Fitting a minibinder to a MarR-type helix-turn-helix protein

The site posed a problem of mixed chemistry: small hydrophobic patches of valine, isoleucine, alanine and leucine lay among arginines, a lysine, an aspartate and neutral polar groups. A binder had to cover the exposed carbon without leaving those polar neighbours short of partners. The target was an HTH marR-type domain-containing protein from Sphingomonadaceae, and the binder a helical protein of 70 residues. All structures here were computed, and every statement about binding rests on a prediction of interface quality, with nothing measured.

Target sequence: MARKPLRLDQFMPYRLSVAANRVSGAVASAYDRLFALSVPEWRVIAVLAESEGATQNAIGQKTAMDKVTVSRAAISLAGRGLIERSPNPRDGRSHMLSLSREGRNLYRRIAPKALELEADIFSVLSQEDLARFREALDHVARKAAELSGKRD

Starting binder: MEEVKEIFLEKARRQFADNPELYEEIKEDIEAFFEGLEDFSEDDPRFKAEFWILAELLDLDEDILLELLQ

Backbone model:
């Protein structure tokens, strides 16, 4: 079926992985230096800020992180007093995670810096190209999830 | 306290039996949690959150574990 040889510098899954690693590396360095946060820890904080709380499973679904990665990040954040257990408003017998007051204060300091870093990294693209890029990422991610049996 | 820790460690050993490297990472997390309890009270929100997170990761019944801590 495929008739052309595979060339890694033209193979989009490889190119995406390299680009993602480079972007993540730049962001990870800034988060660690300024806030002592890993990328998984930042993602947990961001989800909890947006959702006003979430279960560990919901965090994993939203971040595409496996159960162990979510748990390890959550344990680290809980030990620092940045997240806490809270009652699940949908089911009073279950629990979820939420930002503590200190976690919310930290989020308020991080979010502007995260947006600044995003703007800096993606400044090489016009607003129109960035919008097209965002749409393309969404389409590819949905198709990839369908092929692996995942939805989201 | 040591009894609950051993329950966590045994469950982790079984649950991650096919991935020894991952088991060692989880074991370190469990050990660090229980070592850090020397600095926490039982009512500390950090203890409650970390304990529950670990129990949920390992599919352990938090209510049963809390009875053992009494």
């Amino acid at each position: 079926m495929a008739r052309k040889p595979l060339r890694l510098d033209q193979f989009m899954p490889y190119r995406l992985s390299v680009a993602a690693n480079r972007v993540s590396g730049a962001v990870a360095s800034a988060y660690d230096r300024l806030f002592a946060l890993s990328v998984p820890e930042w993602r947990v904080i961001a989800v909890l800020a947006e959702s006003e709380g979430a279960t560990q499973n919901a965090i994993g679904q939203k971040t595409a992180m496996d159960k162990v990665t979510v748990s390890r990040a959550a344990i680290s954040l809980a030990g620092r007093g940045l997240i806490e257990r809270s009652p699940n408003p949908r089911d009073g017998r279950s629990h979820m995670l939420s930002l503590s007051r200190e976690g919310r204060n930290l989020y308020r300091r991080i979010a502007p810096k995260a947006l600044e870093l995003e703007a800096d990294i993606f400044s090489v693209l016009s607003q129109e190209d960035l919008a097209r890029f965002r749409e393309a990422l969404d389409h590819v991610a949905r198709k990839a999830a369908e092929l692996s049996g995942k939805r989201d | 306290m040591e009894e609950v820790k051993e329950i966590f460690l045994e469950k982790a050993r079984r649950q991650f039996a096919d991935n020894p490297e991952l088991y060692e990472e989880i074991k370190e997390d469990i050990e660090a949690f229980f070592e850090g309890l020397e600095d926490f009270s039982e009512d500390d929100p950090r203890f409650k959150a970390e304990f529950w997170i670990l129990a949920e990761l390992l599919d352990l019944d938090e209510d049963i574990l809390l009875e053992l801590l009494q």

In the starting model, the binder's first two helices met the target around Val68 and Arg72. Its third helix lay across the target's Ser71, Ala74 and Ile75 and reached the strands carrying Arg85, His95 and Leu97. Each trial made one substitution in the parent, the best design up to that point.

1. Glutamine was put in place of Leu22, a second-helix residue that packed against the target's Val68. Predicted affinity rose sharply, and the variant became the parent. Gln22 kept the valine contact and added a hydrogen bond to the target's Asp66. An amide probably suited this boundary between nonpolar and charged surface, though contacts also shifted elsewhere.

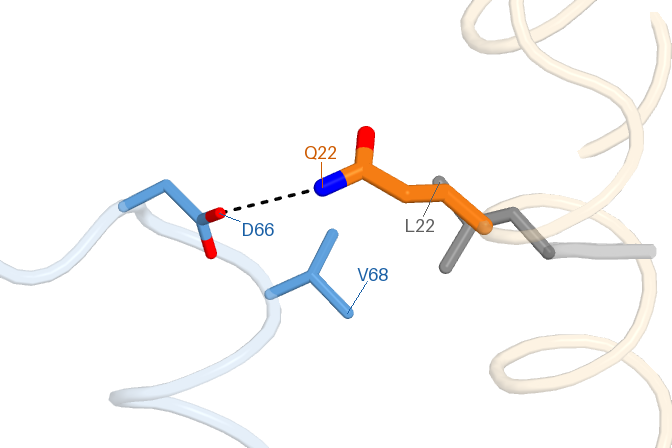
Glutamine in place of Leu22 near Asp66 and Val68, with the old side chain gray, the new one orange and target residues blue. These views use one predicted model apiece and draw its polar contacts as dashes; the text follows the consensus of the predictions, so the two can differ.

2. Leucine replaced the binder's Glu56, which rested against the target's Gln56 from the third helix. The substitution was predicted to be severely damaging and was dropped. No reliable binding arrangement emerged, so new contacts could not be read, but a hydrocarbon may have been a poor neighbour for this polar patch.

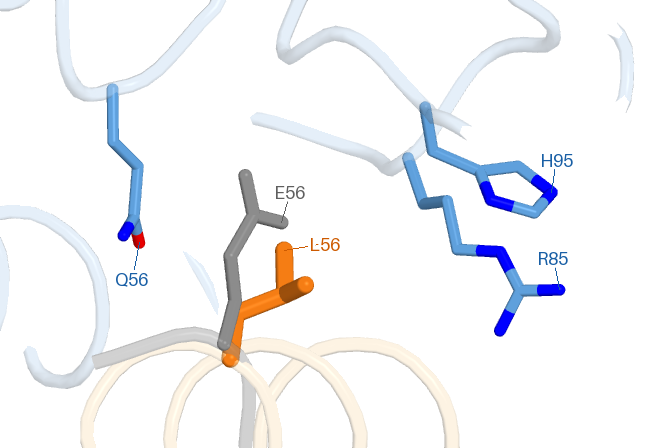
Leucine in place of Glu56, with the target's Gln56, Arg85 and His95.

3. Tyrosine took the place of Glu50, which lay on the target's Ile75 and Ala78 from the third helix and hydrogen-bonded to the backbone of Gly79. This variant was expected to be a far weaker binder, and Glu50 stayed. Its placement on the target was uncertain. A rigid ring may have been unable to reproduce the glutamate's fit and backbone bond.

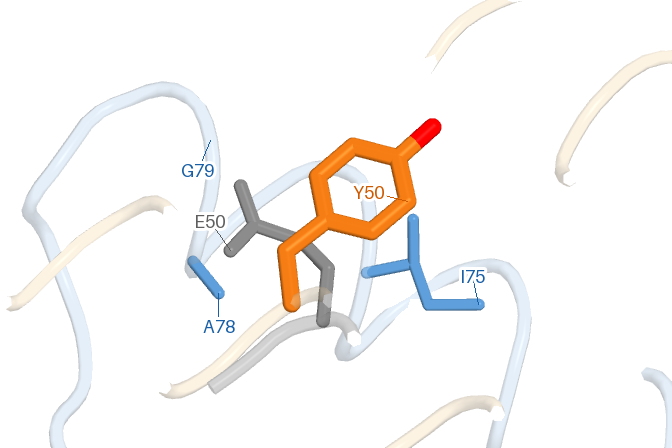
Tyrosine in place of Glu50, with the target's Ile75, Ala78 and Gly79.

4. Alanine was tried in place of Leu57, late in the third helix, where the leucine touched the target's Lys67, Val68 and Ser71. Predicted affinity rose, and the substitution was carried forward. Ala57 only grazed the target's Gln56, Lys67 and Ser71. The binder's Asp59 regained a salt bridge to Lys67, while its Glu25 lost one to Arg72. Removing bulk perhaps let the helix settle more comfortably, but the contacts gave no clear explanation.

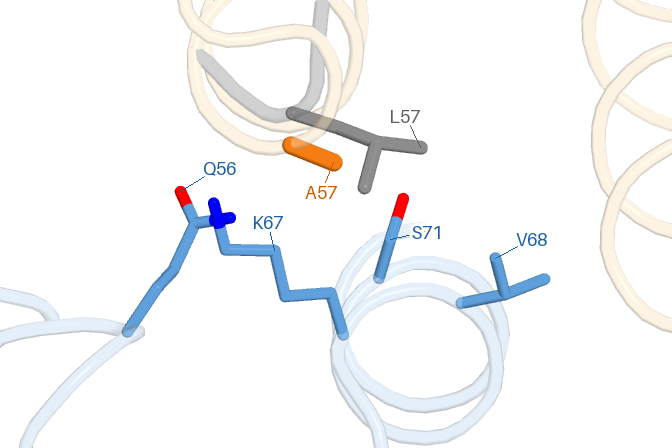
Alanine in place of Leu57, with the target's Gln56, Lys67, Val68 and Ser71.

5. Histidine replaced Gln22, which by then packed against the target's Asp66 and Val68. A weaker binder was expected, so glutamine remained. His22 kept both contacts and even hydrogen-bonded to Asp66, although the binder's Asp29 stopped packing on the target's Arg72. A hydrogen bond alone was apparently not enough, and the flexible amide may have fitted better than either the ring or leucine.

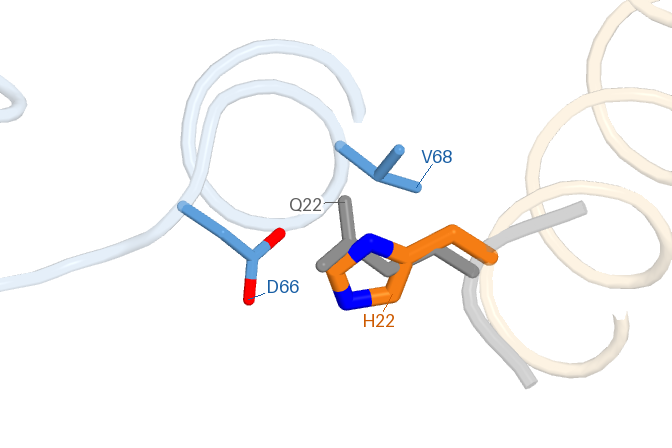
Histidine in place of Gln22, with the target's Asp66 and Val68.

6. In the first helix, tyrosine was put in place of Phe16, which touched the target's Val68. The change was predicted to be tolerated, with no clear gain, and the parent was kept. The ring still met Val68, and the added hydroxyl found no partner on the target, which probably explained the indifference.

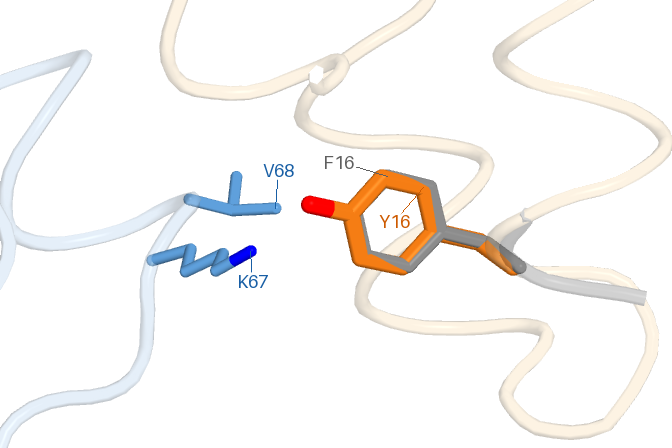
Tyrosine in place of Phe16, with the target's Lys67 and Val68.

7. Arginine replaced Glu25, a second-helix residue that packed on the target's Arg72 and shared a backbone hydrogen bond with it. This was predicted to be advantageous, and the variant became the parent. Arg25 preserved those contacts, formed a salt bridge with the target's Asp66, hydrogen-bonded to Thr69 and packed against Val68. The long side chain seemed to serve both kinds of surface, with its stem on the valine and its charged tip among polar partners.

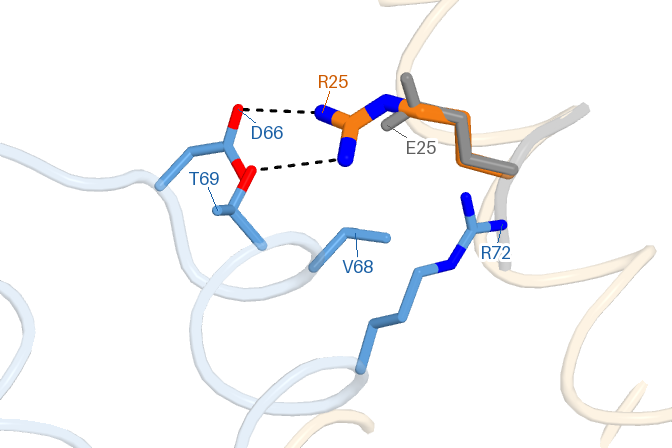
Arginine in place of Glu25, with the target's Asp66, Val68, Thr69 and Arg72.

8. Tryptophan was tried in place of the binder's Glu56, which now formed a salt bridge with the target's Arg85 as well as touching Gln56. Predicted affinity fell steeply, and the parent stood. The complex could not be modelled with confidence. The indole lacked the charge to pair with Arg85 and may also have crowded the site.

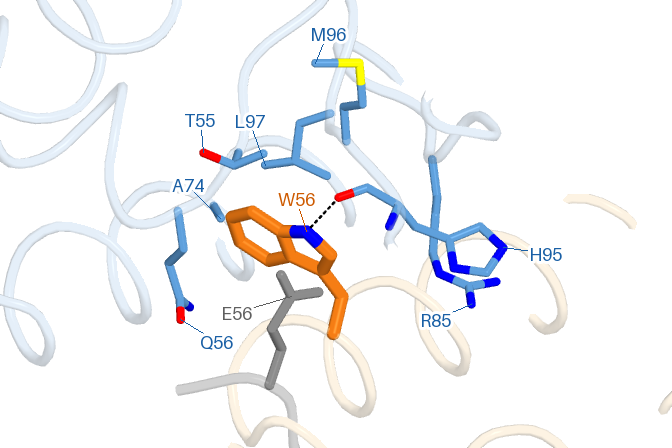
Tryptophan in place of Glu56, with target residues including Gln56, Arg85, His95 and Leu97.

9. Aspartate in place of Glu56 shortened the acid that met the target's Gln56 and Arg85. The variant was expected to be a weaker binder and was set aside. Asp56 still touched Gln56 but lost the salt bridge, and the binder's Glu62 paired with Arg85 instead. Keeping the charge apparently preserved a defined complex, while the full benefit needed glutamate's reach.

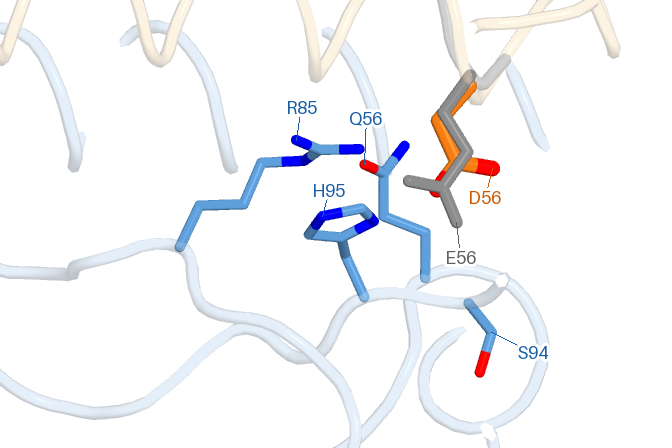
Aspartate in place of Glu56, with the target's Gln56, Arg85, Ser94 and His95.

10. Aspartate replaced Trp52, whose ring lay against the target's Arg85 from the third helix. Predicted affinity dropped a long way, and tryptophan was retained. The loss came despite new salt bridges to Arg85 from both Asp52 and the binder's Glu62. Packing was lost between the binder's Asp29 and the target's Arg72, and between its Glu50 and Ala78. Exposed ion pairs were probably a poor exchange for a broad aromatic face against the arginine.

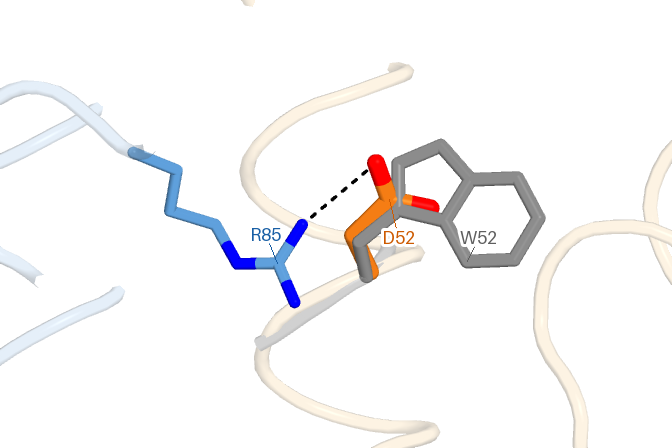
Aspartate in place of Trp52, with the target's Arg85.

11. Aspartate was put in place of Glu50, which spanned the target's Ile75, Ala78 and the backbone of Gly79. The substitution was predicted to be damaging and was not kept. Asp50 touched only Ile75, and the binder's Ile53 lost the target's Leu97. Together with the tyrosine result, this suggested that the position needed both length and a slim, flexible shape.

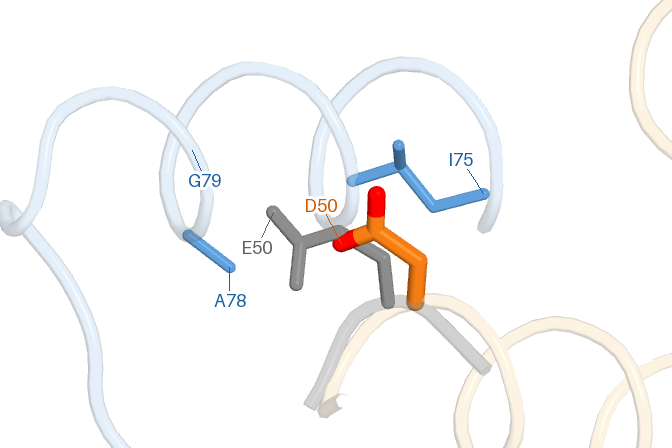
Aspartate in place of Glu50, with the target's Ile75, Ala78 and Gly79.

12. Tyrosine took the place of Trp52, the ring resting on the target's Arg85. Predicted affinity fell, though less than with aspartate, and the parent was unchanged. Tyr52 still packed on Arg85, and the contacts with Arg72 and Ala78 that had loosened with Asp52 loosened again. The order of tryptophan, tyrosine and aspartate suggested that aromatic area mattered here.

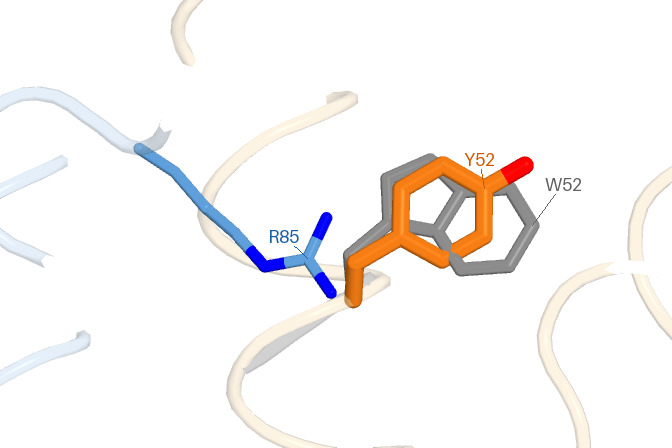
Tyrosine in place of Trp52, with the target's Arg85.

13. Valine replaced the binder's Glu56, the partner of the target's Gln56 and Arg85. A much weaker binder was expected, and the variant was discarded. Modelling gave no trustworthy complex. Since valine is small, excess bulk could hardly explain all the losses at this position, and the missing carboxylate was the likelier common cause.

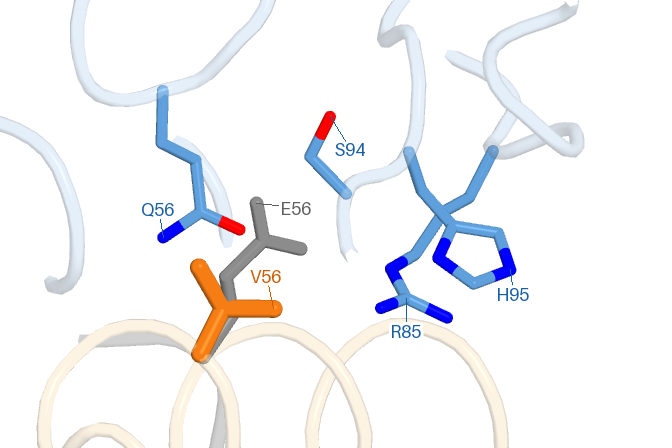
Valine in place of Glu56, laid onto the parent's pose, with the target's Gln56, Arg85, Ser94 and His95.

14. Alanine was tried in place of Ile53, a third-helix residue that nestled among the target's Gln56, Ser71, Ala74, Ile75 and Leu97 and shared a backbone hydrogen bond with Gln56. The change was predicted to be highly damaging, so isoleucine stayed. No dependable docking was found. A lone methyl group presumably left this largely hydrophobic hollow unfilled.

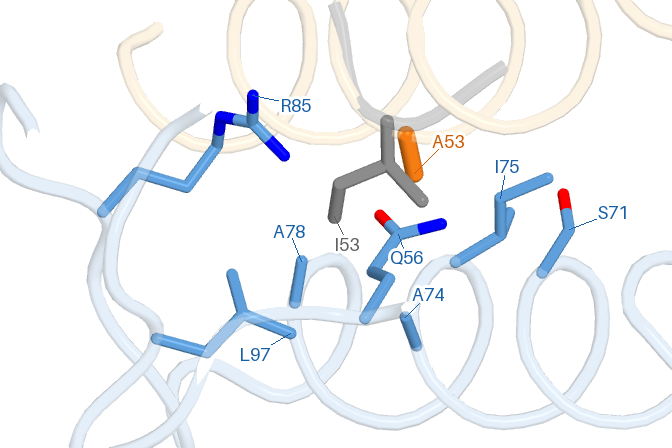
Alanine in place of Ile53, with target residues including Gln56, Ser71, Ala74, Ile75 and Leu97.

15. Glutamate replaced Asp29, which packed against the target's Arg72 from the second helix and formed a salt bridge with it. Predicted affinity fell sharply, and the substitution was rejected. Glu29 kept both interactions and also reached the target's Ile75, while the binder's Arg25 came close to the like-charged Arg72 and its Ile53 lost Ser71. The extra methylene may have disturbed the fit, but these shifts hardly accounted for so large a loss.

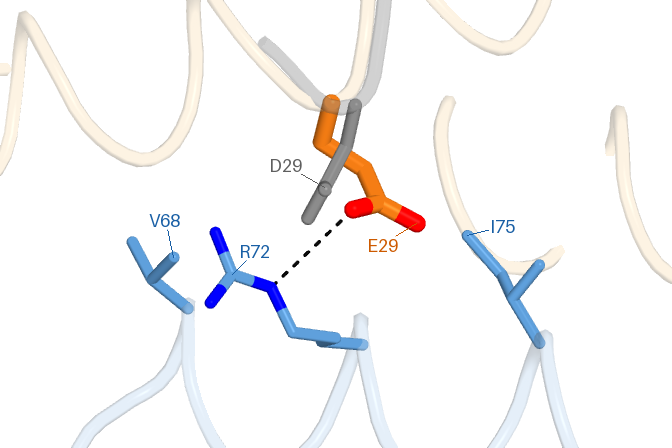
Glutamate in place of Asp29, with the target's Val68, Arg72 and Ile75.

16. Isoleucine was put in place of the binder's Glu56, beside the target's Gln56 and Arg85. The variant was expected to be a far weaker binder, and glutamate was kept. As with leucine, tryptophan and valine, its position on the target remained unresolved, consistent with a site that favored an acid over nonpolar side chains.

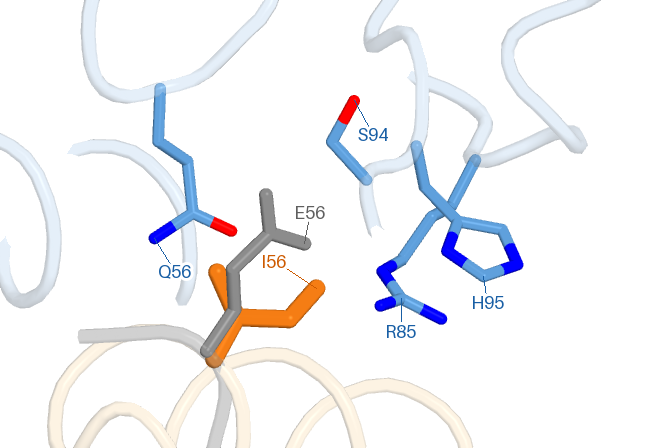
Isoleucine in place of Glu56, laid onto the parent's pose, with the target's Gln56, Arg85, Ser94 and His95.

The best design overall came from trial 7 and carried Gln22, Arg25 and Ala57. Its interface was modelled with confidence, and it was expected to be a much stronger binder than the starting design.

Final binder: MEEVKEIFLEKARRQFADNPEQYERIKEDIEAFFEGLEDFSEDDPRFKAEFWILAEALDLDEDILLELLQ

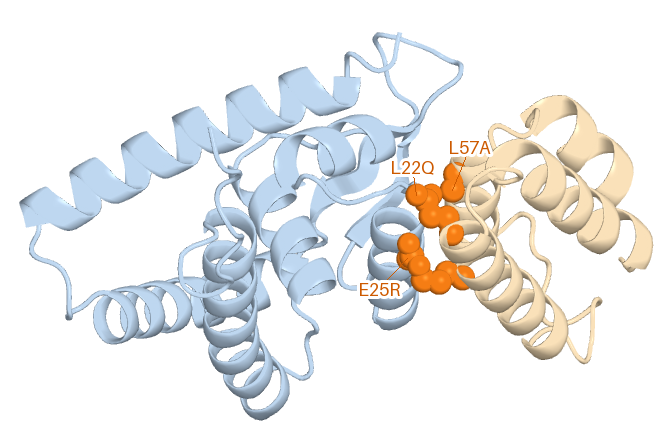
The final complex, with the target pale blue, the binder pale orange and the side chains that differ from the start as orange spheres.

The predictions favored a hydrophobic anchor surrounded by polar side chains of well-matched length. On the binder's third helix, Ile53 filled the hollow by the target's Ala74, Ile75 and Leu97, and Trp52 offered a large ring to Arg85. Glutamate was preferred at binder position 50, reaching the backbone of the target's Gly79, and at 56, meeting its Gln56 and Arg85. Position 57 did better with alanine than leucine. On the second helix, Gln22 and Arg25 covered the target's Val68 while bringing polar groups to Asp66, and the short Asp29 suited Arg72. Binder position 16 accepted either phenylalanine or tyrosine.

The changes to avoid, by the same predictions, were nonpolar residues at 56, a smaller side chain at 52 or 53, tyrosine at 50, histidine at 22, and exchanging aspartate and glutamate at 29, 50 or 56. An added salt bridge or hydrogen bond was no guarantee of higher predicted affinity.